# Substitutions in a minibinder against a DUF3783 protein

The target was the DUF3783 domain-containing protein from Candidatus Epulonipiscium sp.

Target sequence: MTFQKVDPMNNRPSEDPKVLLIYGYTNGELDSLISFLNMHNHEYILVSSEQTGLTLEELITQKSVQQDPVPIPLQRTIVISGYSQQELHMFLQNLKTLNVHRPIMATVTPTSKKWAFGNLVKELMLEHAQMSKQHPSLKKNN

Starting binder: MSAFLDRLERYLERQVRRAAEAGELSPAEAADAYAAAEAVRDYYDDPDYPNSPPPDPFLFIIRQGRDSDGVLTILGEFGDDLFQFDIDLDEVAQ

Backbone model:
Amino acid sequence: MTFQKVDPMNNRPSEDPKVLLIYGYTNGELDSLISFLNMHNHEYILVSSEQTGLTLEELITQKSVQQDPVPIPLQRTIVISGYSQQELHMFLQNLKTLNVHRPIMATVTPTSKKWAFGNLVKELMLEHAQMSKQHPSLKKNN
Amino acid sequence: MSAFLDRLERYLERQVRRAAEAGELSPAEAADAYAAAEAVRDYYDDPDYPNSPPPDPFLFIIRQGRDSDGVLTILGEFGDDLFQFDIDLDEVAQ
Repeated sequence: MTFQKVDPMNNRPSEDPKVLLIYGYTNGELDSLISFLNMHNHEYILVSSEQTGLTLEELITQKSVQQDPVPIPLQRTIVISGYSQQELHMFLQNLKTLNVHRPIMATVTPTSKKWAFGNLVKELMLEHAQMSKQHPSLKKNN
Repeated sequence: MSAFLDRLERYLERQVRRAAEAGELSPAEAADAYAAAEAVRDYYDDPDYPNSPPPDPFLFIIRQGRDSDGVLTILGEFGDDLFQFDIDLDEVAQ
């Protein structure tokens, strides 16, 4: 299946912890996002610039691991772990009402969970830039 | 220049049309899916999209992954509907 509507009634649970990884929001904008997340009972982890070398799996399981950070710019990012299709749908509908700058967004998958957070952010930024410049190096594998 | 992005939009619209013709979408859902396909093209056509203020209507693009064959999976939201697009970048480039 190459295209499908995501089922808003599918509440099938994920094996991953249900949590949002938040990076790149600061000051009053971060305060607004946190108030929104608390109002809707979303669990979150604020990823610091010192944690960008940790993998998504290490972050969502809150492992105590020492890794050099991956240097990335301050890029607004929300990575979504463990949400069902129904929960994701509701999150996005509610997020539309919040007046903050748009993040880049990704889900945690069996593949992405092994990526360092900073490498995922770089990949998302590079993908967007390469696609917008028409036919950059869009290789099947890295 | 956005010839690739025009091909991307047409690629996505073909997927929506196939699903609609197969009876998998109501007329309202099909309209939203076509709008989502256009919004995916617009996402990549806007170099400032990450960190820009949200437009109205607002669309979320969620990157789910890229498999070993280079198929990019994204979720695009429009209106009350969320859609999954699996994008074979080699096919888009044809």

All structures and binding outcomes here were computed, not measured.

## Round 1: L5Y and D90N

L5Y with D90N was a predicted regression from the running best, here the starting design. Binder Leu5, in the first helix, had only grazed target Met131. Tyrosine hydrogen-bonded to that residue's backbone and leaned on target His135, while binder position 90 had no steady partner either way. The added contacts did not explain the decline.

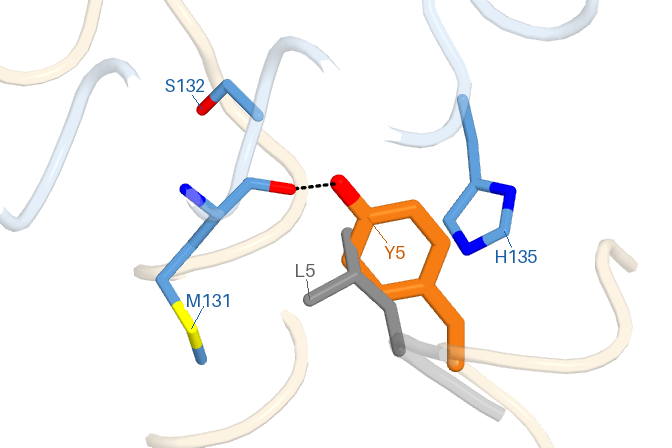
L5Y beside target Met131, Ser132 and His135, with the old side chain gray, the new one orange and target residues blue. Each close-up shows one of several predicted models, with close polar atoms joined by dashes; a bond that most other predictions lack is treated as absent in the text.

## Round 2: P53Q and Q84S

Per the model, P53Q with Q84S probably left affinity unchanged. Binder loop residue Gln53 hydrogen-bonded to target His101, which proline had only brushed. In the binder's third strand, Ser84 lost glutamine's packing against target Gln4 but kept the backbone pairing, which needs no particular side chain. Neither substitution was kept.

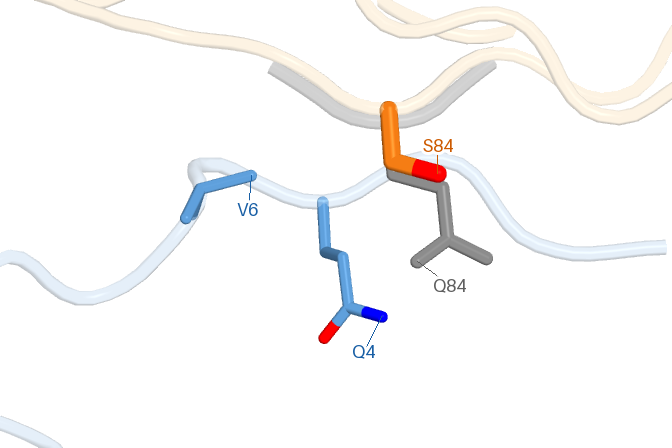
Q84S with target Gln4 and Val6.

## Round 3: Y43L and Y44T

After Y43L and Y44T, the binder was predicted to hold the target far more loosely than the running best did. Both tyrosines, in the binder's second helix, had rested against target His128, and Tyr44 also met target Met131. The variant could not be placed reliably, so its contacts were unknown. Presumably the smaller side chains could not replace the broad aromatic surface.

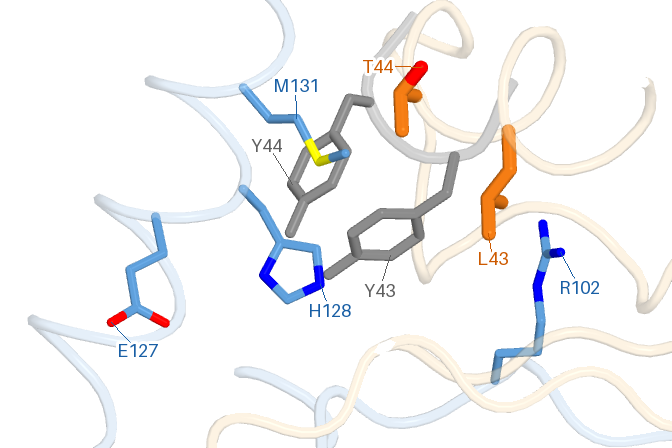
Y43L and Y44T with target Arg102, Glu127, His128 and Met131.

## Round 4: E24D and P54S

With E24D and P54S, computed binding came out about equal to the running best. Both sat in binder loops. Position 24 had no lasting target contact with either acid, and Ser54 skimmed target Asn99, Val100 and Arg102 much as proline had. There was apparently little to gain or lose, and the starting design stayed.

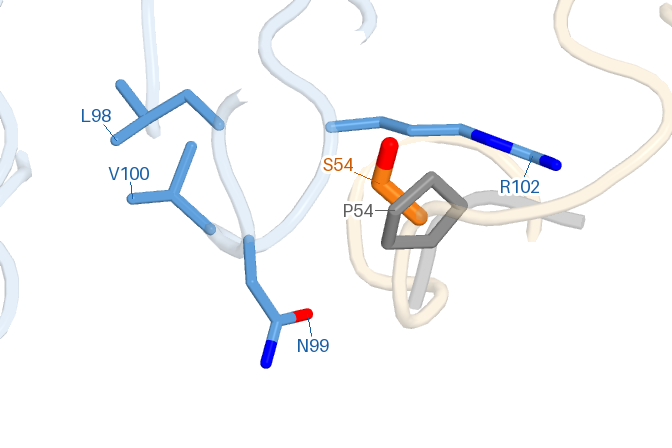
P54S near target Leu98, Asn99, Val100 and Arg102.

## Round 5: E77N and D81N

E77N with D81N was a predicted improvement on the running best, and both were carried forward. In the binder's second strand, Glu77 had formed a salt bridge with target Lys96 and a hydrogen bond with target Gln93. In its third, Asp81 had paired with target Lys5. The asparagines made only glancing contact, while elsewhere binder Tyr49 gained packing against target Ile104.

Losing salt bridges did not explain the gain. One possibility is that the acids cost more to strip of water than their pairing repaid.

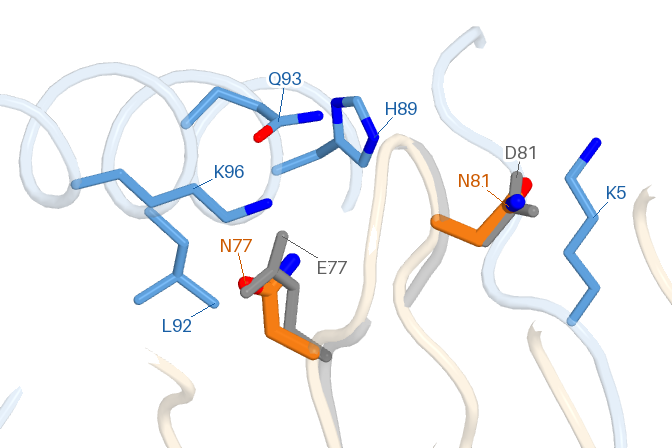
E77N and D81N with target Lys5, His89, Leu92, Gln93 and Lys96.

## Round 6: Q15M and Y43L

Per the model, Q15M with Y43L probably lowered affinity by a large margin. In the binder's first helix, Met15 extended glutamine's contact with target Phe3 to Met1 and Thr2. Binder Leu43, however, lost the tyrosine's packing and backbone hydrogen bond to target His128. Y43L had now appeared in two steep declines, making it the likelier cause, though it was never tried alone.

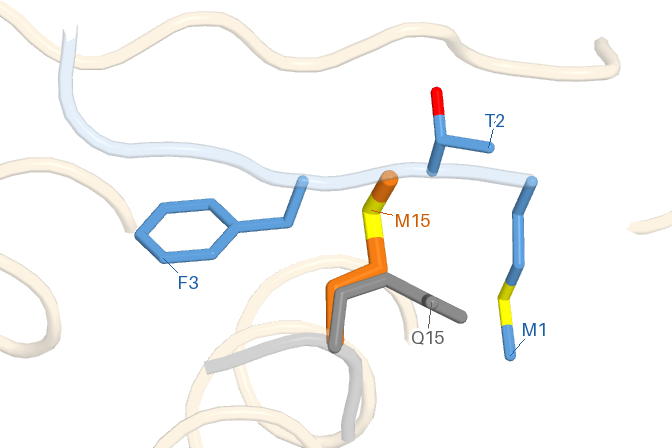
Q15M with target Met1, Thr2 and Phe3.

## Round 7: Q15H and E29D

After Q15H and E29D, the modelled binder held on about as tightly as the running best, which stayed in place. Binder His15 had less contact with target Phe3 than glutamine had. In the binder's second helix, Asp29 preserved the salt bridge to target Lys5, suggesting that the shorter acid had enough reach.

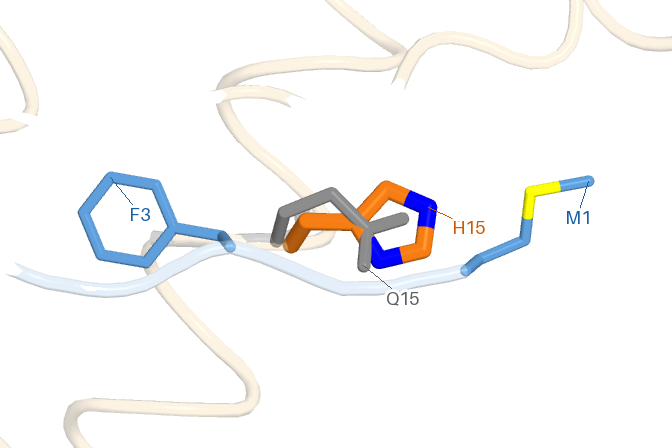
Q15H with target Met1 and Phe3.

## Round 8: F4D and F58L

With F4D and F58L, predicted binding came out weaker than for the running best. Binder Phe4, in the first helix, had lain against target Met131 and Gln134, whereas aspartate merely brushed target His135 and Pro136. Binder loop residue Leu58 met target Lys96 more fully than phenylalanine had. The more plausible culprit was F4D, since a small charged group is a poor partner for methionine.

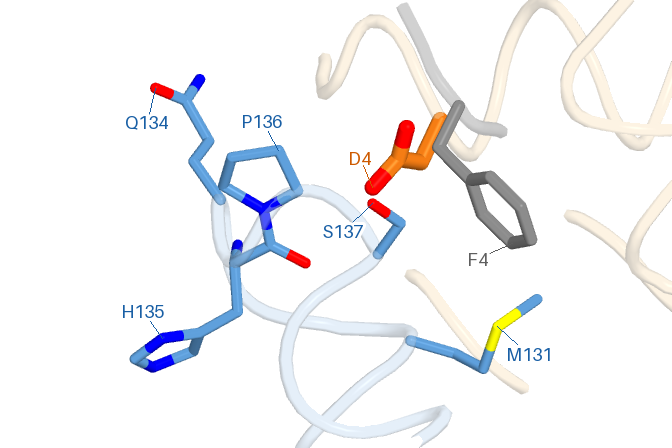
F4D near target Met131, Gln134, His135 and Pro136.

## Round 9: N77D and F83K

N77D with F83K was a large predicted regression from the running best. Binder Asp77 gained a hydrogen bond to target His89 but restored a charge removed in round 5. Binder Phe83, in the third strand, had contacted target Phe3 and Lys5, and lysine retained only Phe3. Binder Gln15 and Ala19 also lost their hold on that ring. A charge may have disrupted the largely nonpolar pocket around it, although either substitution could have contributed.

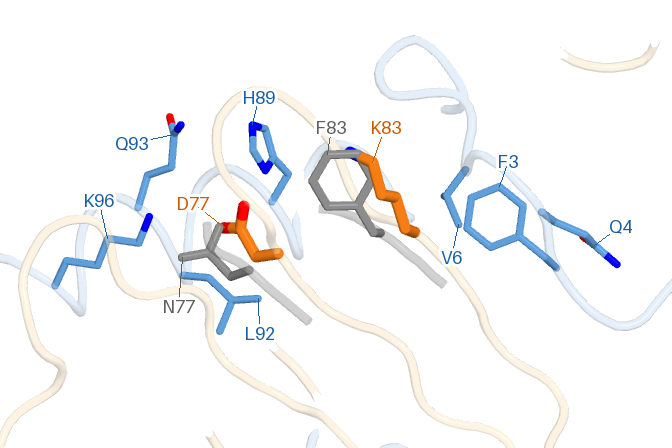
F83K and N77D with target Phe3, Gln4, Val6, His89, Leu92, Gln93 and Lys96.

## Round 10: Y49L and Q84Y

Per the model, Y49L with Q84Y probably lowered affinity. Binder loop residue Tyr49 had touched target Ile104 and His128, but leucine settled against target Arg102 instead. Binder Tyr84 kept the backbone pairing with target Gln4 and added contact with target Val6. Losing an aromatic ring near His128 may have outweighed that addition.

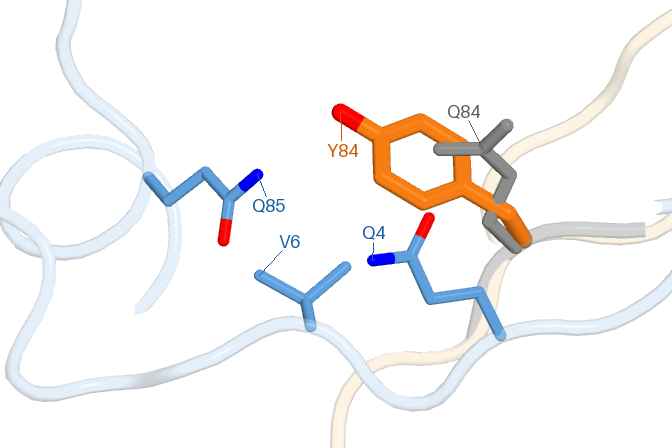
Q84Y with target Gln4, Val6 and Gln85.

## Round 11: P50F and R63Q

After P50F and R63Q, the binder was predicted to hold on more tightly than the running best, and both were kept. Binder Pro50 had hardly reached the target from its loop, whereas phenylalanine nestled among target Gln75, Pro103, Ile104 and His128. In the binder's first strand, Gln63 kept the backbone pairing with target Met105, lost that with Thr107, and replaced the salt bridge to target Glu127 with a hydrogen bond.

Binder Ser2 and Leu5 also engaged target Ser132 and Met131, respectively. A ring covering a partly nonpolar patch was an appealing explanation, but the substitutions were not separated.

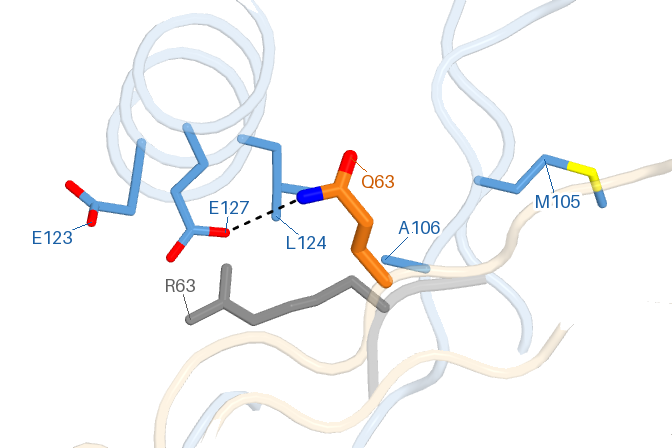
R63Q with target Met105, Ala106, Glu123, Leu124 and Glu127.

## Round 12: S52E and L75F

With S52E and L75F, computed binding was about level with the running best. Binder loop residue Glu52 exchanged serine's side-chain hydrogen bond to target Arg102 for a salt bridge, keeping the backbone pairing. In the binder's second strand, Phe75 pressed against target Val6, which leucine had only grazed. These contacts brought no net benefit, and neither substitution was retained.

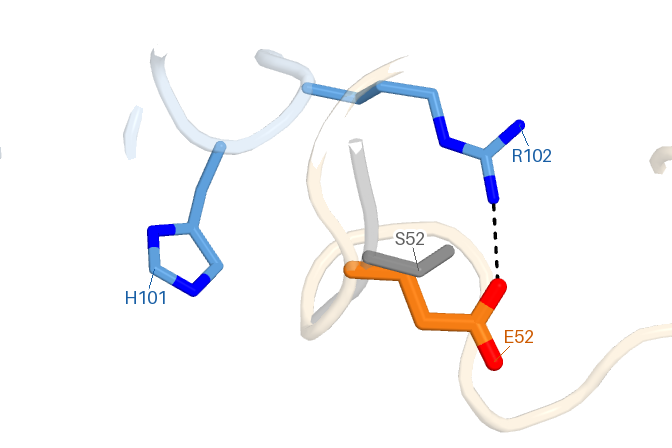
S52E with target His101 and Arg102.

## Round 13: G65L and Q84R

G65L with Q84R was a predicted improvement and became the running best. Binder loop residue Gly65 had made no steady contact, but leucine fitted against target Thr111, Ser112, Trp115, Leu120 and Glu123. Binder Arg84 engaged target Gln4 just as glutamine had. Burying a nonpolar side chain beside tryptophan and leucine seemed the likelier source of the gain, though the added positive charge could also have helped.

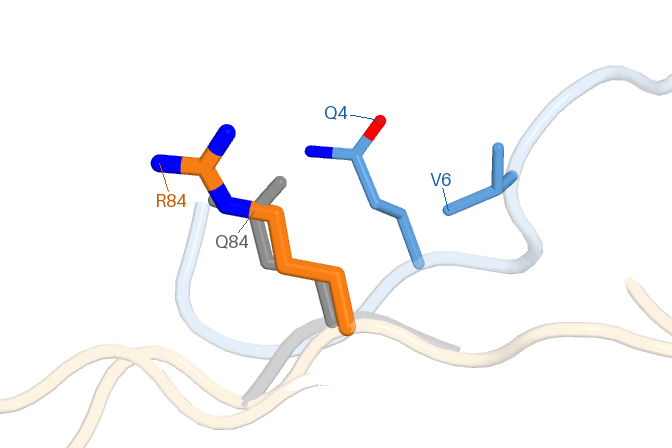
Q84R with target Gln4 and Val6.

## Round 14: D46N and F50P

Per the model, D46N with F50P probably reduced affinity. Binder loop residue Asn46 kept the backbone hydrogen bond to target His128. Returning binder position 50 to proline gave up packing against target Gln75 and Pro103, and the contacts that binder Ser2 and Leu5 had gained disappeared. This fitted a useful role for Phe50, without excluding one for Asp46.

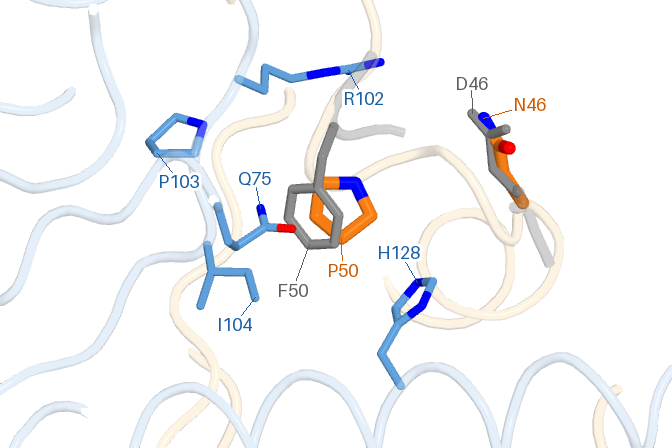
F50P and D46N with target Gln75, Arg102, Pro103, Ile104 and His128.

## Round 15: E29D and S52E

After E29D and S52E, the binder was expected to hold on about as tightly as the running best, and neither was adopted. Binder Asp29 again preserved the salt bridge to target Lys5, and binder Glu52 again formed one with target Arg102. As in rounds 7 and 12, both substitutions appeared tolerated.

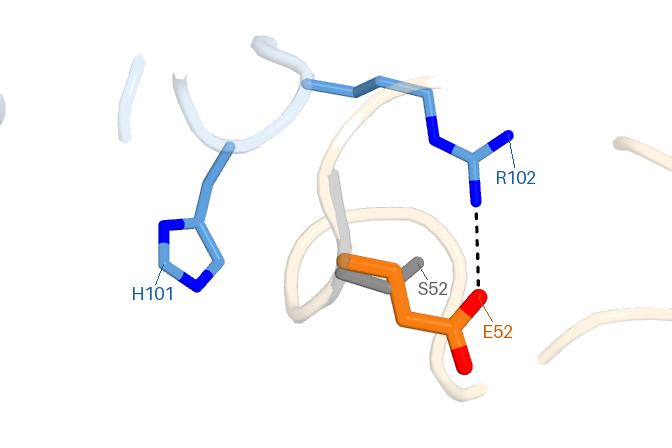
S52E beside target His101 and Arg102.

## Round 16: D46H and L89F

With D46H and L89F, modelled binding came out weaker than for the running best. Binder His46 retained the backbone hydrogen bond to target His128, and Phe89, in the binder's third helix, met target Met131 as leucine had, so local contacts explained little. The binder's Ser2 and Leu5 contacts were lost as in round 14, this time with Phe50 present. Asp46 may therefore have helped position the binder, though it was never changed alone.

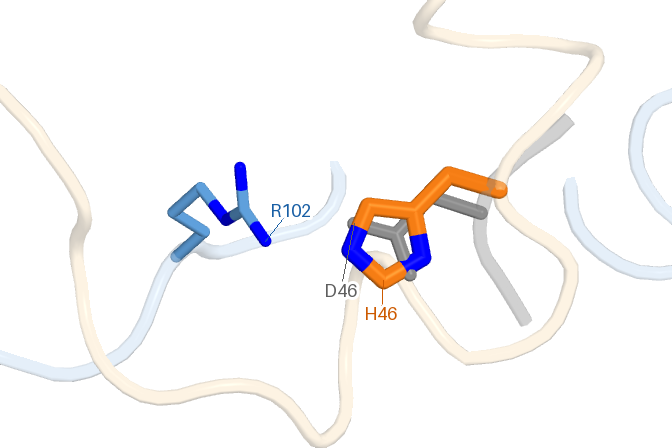
D46H near target Arg102.

## The best design and what the predictions favor

The overall best came from round 13 and carried P50F, R63Q, G65L, E77N, D81N and Q84R. Its predicted binding was far better than the starting design's, with a confidently modelled interface.

Final binder: MSAFLDRLERYLERQVRRAAEAGELSPAEAADAYAAAEAVRDYYDDPDYFNSPPPDPFLFIIQQLRDSDGVLTILGNFGDNLFRFDIDLDEVAQ

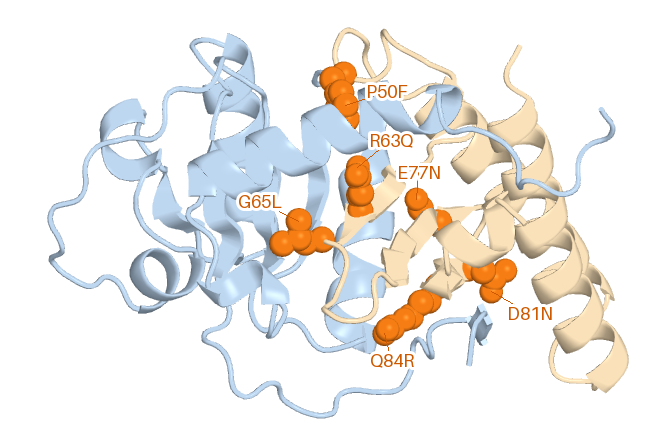
The whole final complex, with the target pale blue, the binder pale orange and side chains that differ from the start as orange spheres.

The predictions favor backbone pairing surrounded by nonpolar packing. Binder residues 82, 84 and 86 paired with target Val6, Gln4 and Thr2, while binder residues 52 and 63 paired with target Arg102 and Met105. Binder Phe60 and Ile62, never varied, covered the target surface around Leu92 and Met105.

The favored binder side chains are aromatics at 43, 44, 49 and 50 around target His128 and Arg102, Phe4 against target Met131, Phe83 against target Phe3, and leucine at 65 beside target Trp115. Neutral amides suit binder positions 63, 77 and 81, either acid serves at 29, and glutamine, serine or arginine fits at 84. Because substitutions came in pairs, these individual preferences remain inferences.

The predictions argue against shrinking the aromatics around target His128, putting a charge at binder position 4 or 83, or replacing binder Asp46. They also give little reason to chase extra salt bridges on this target.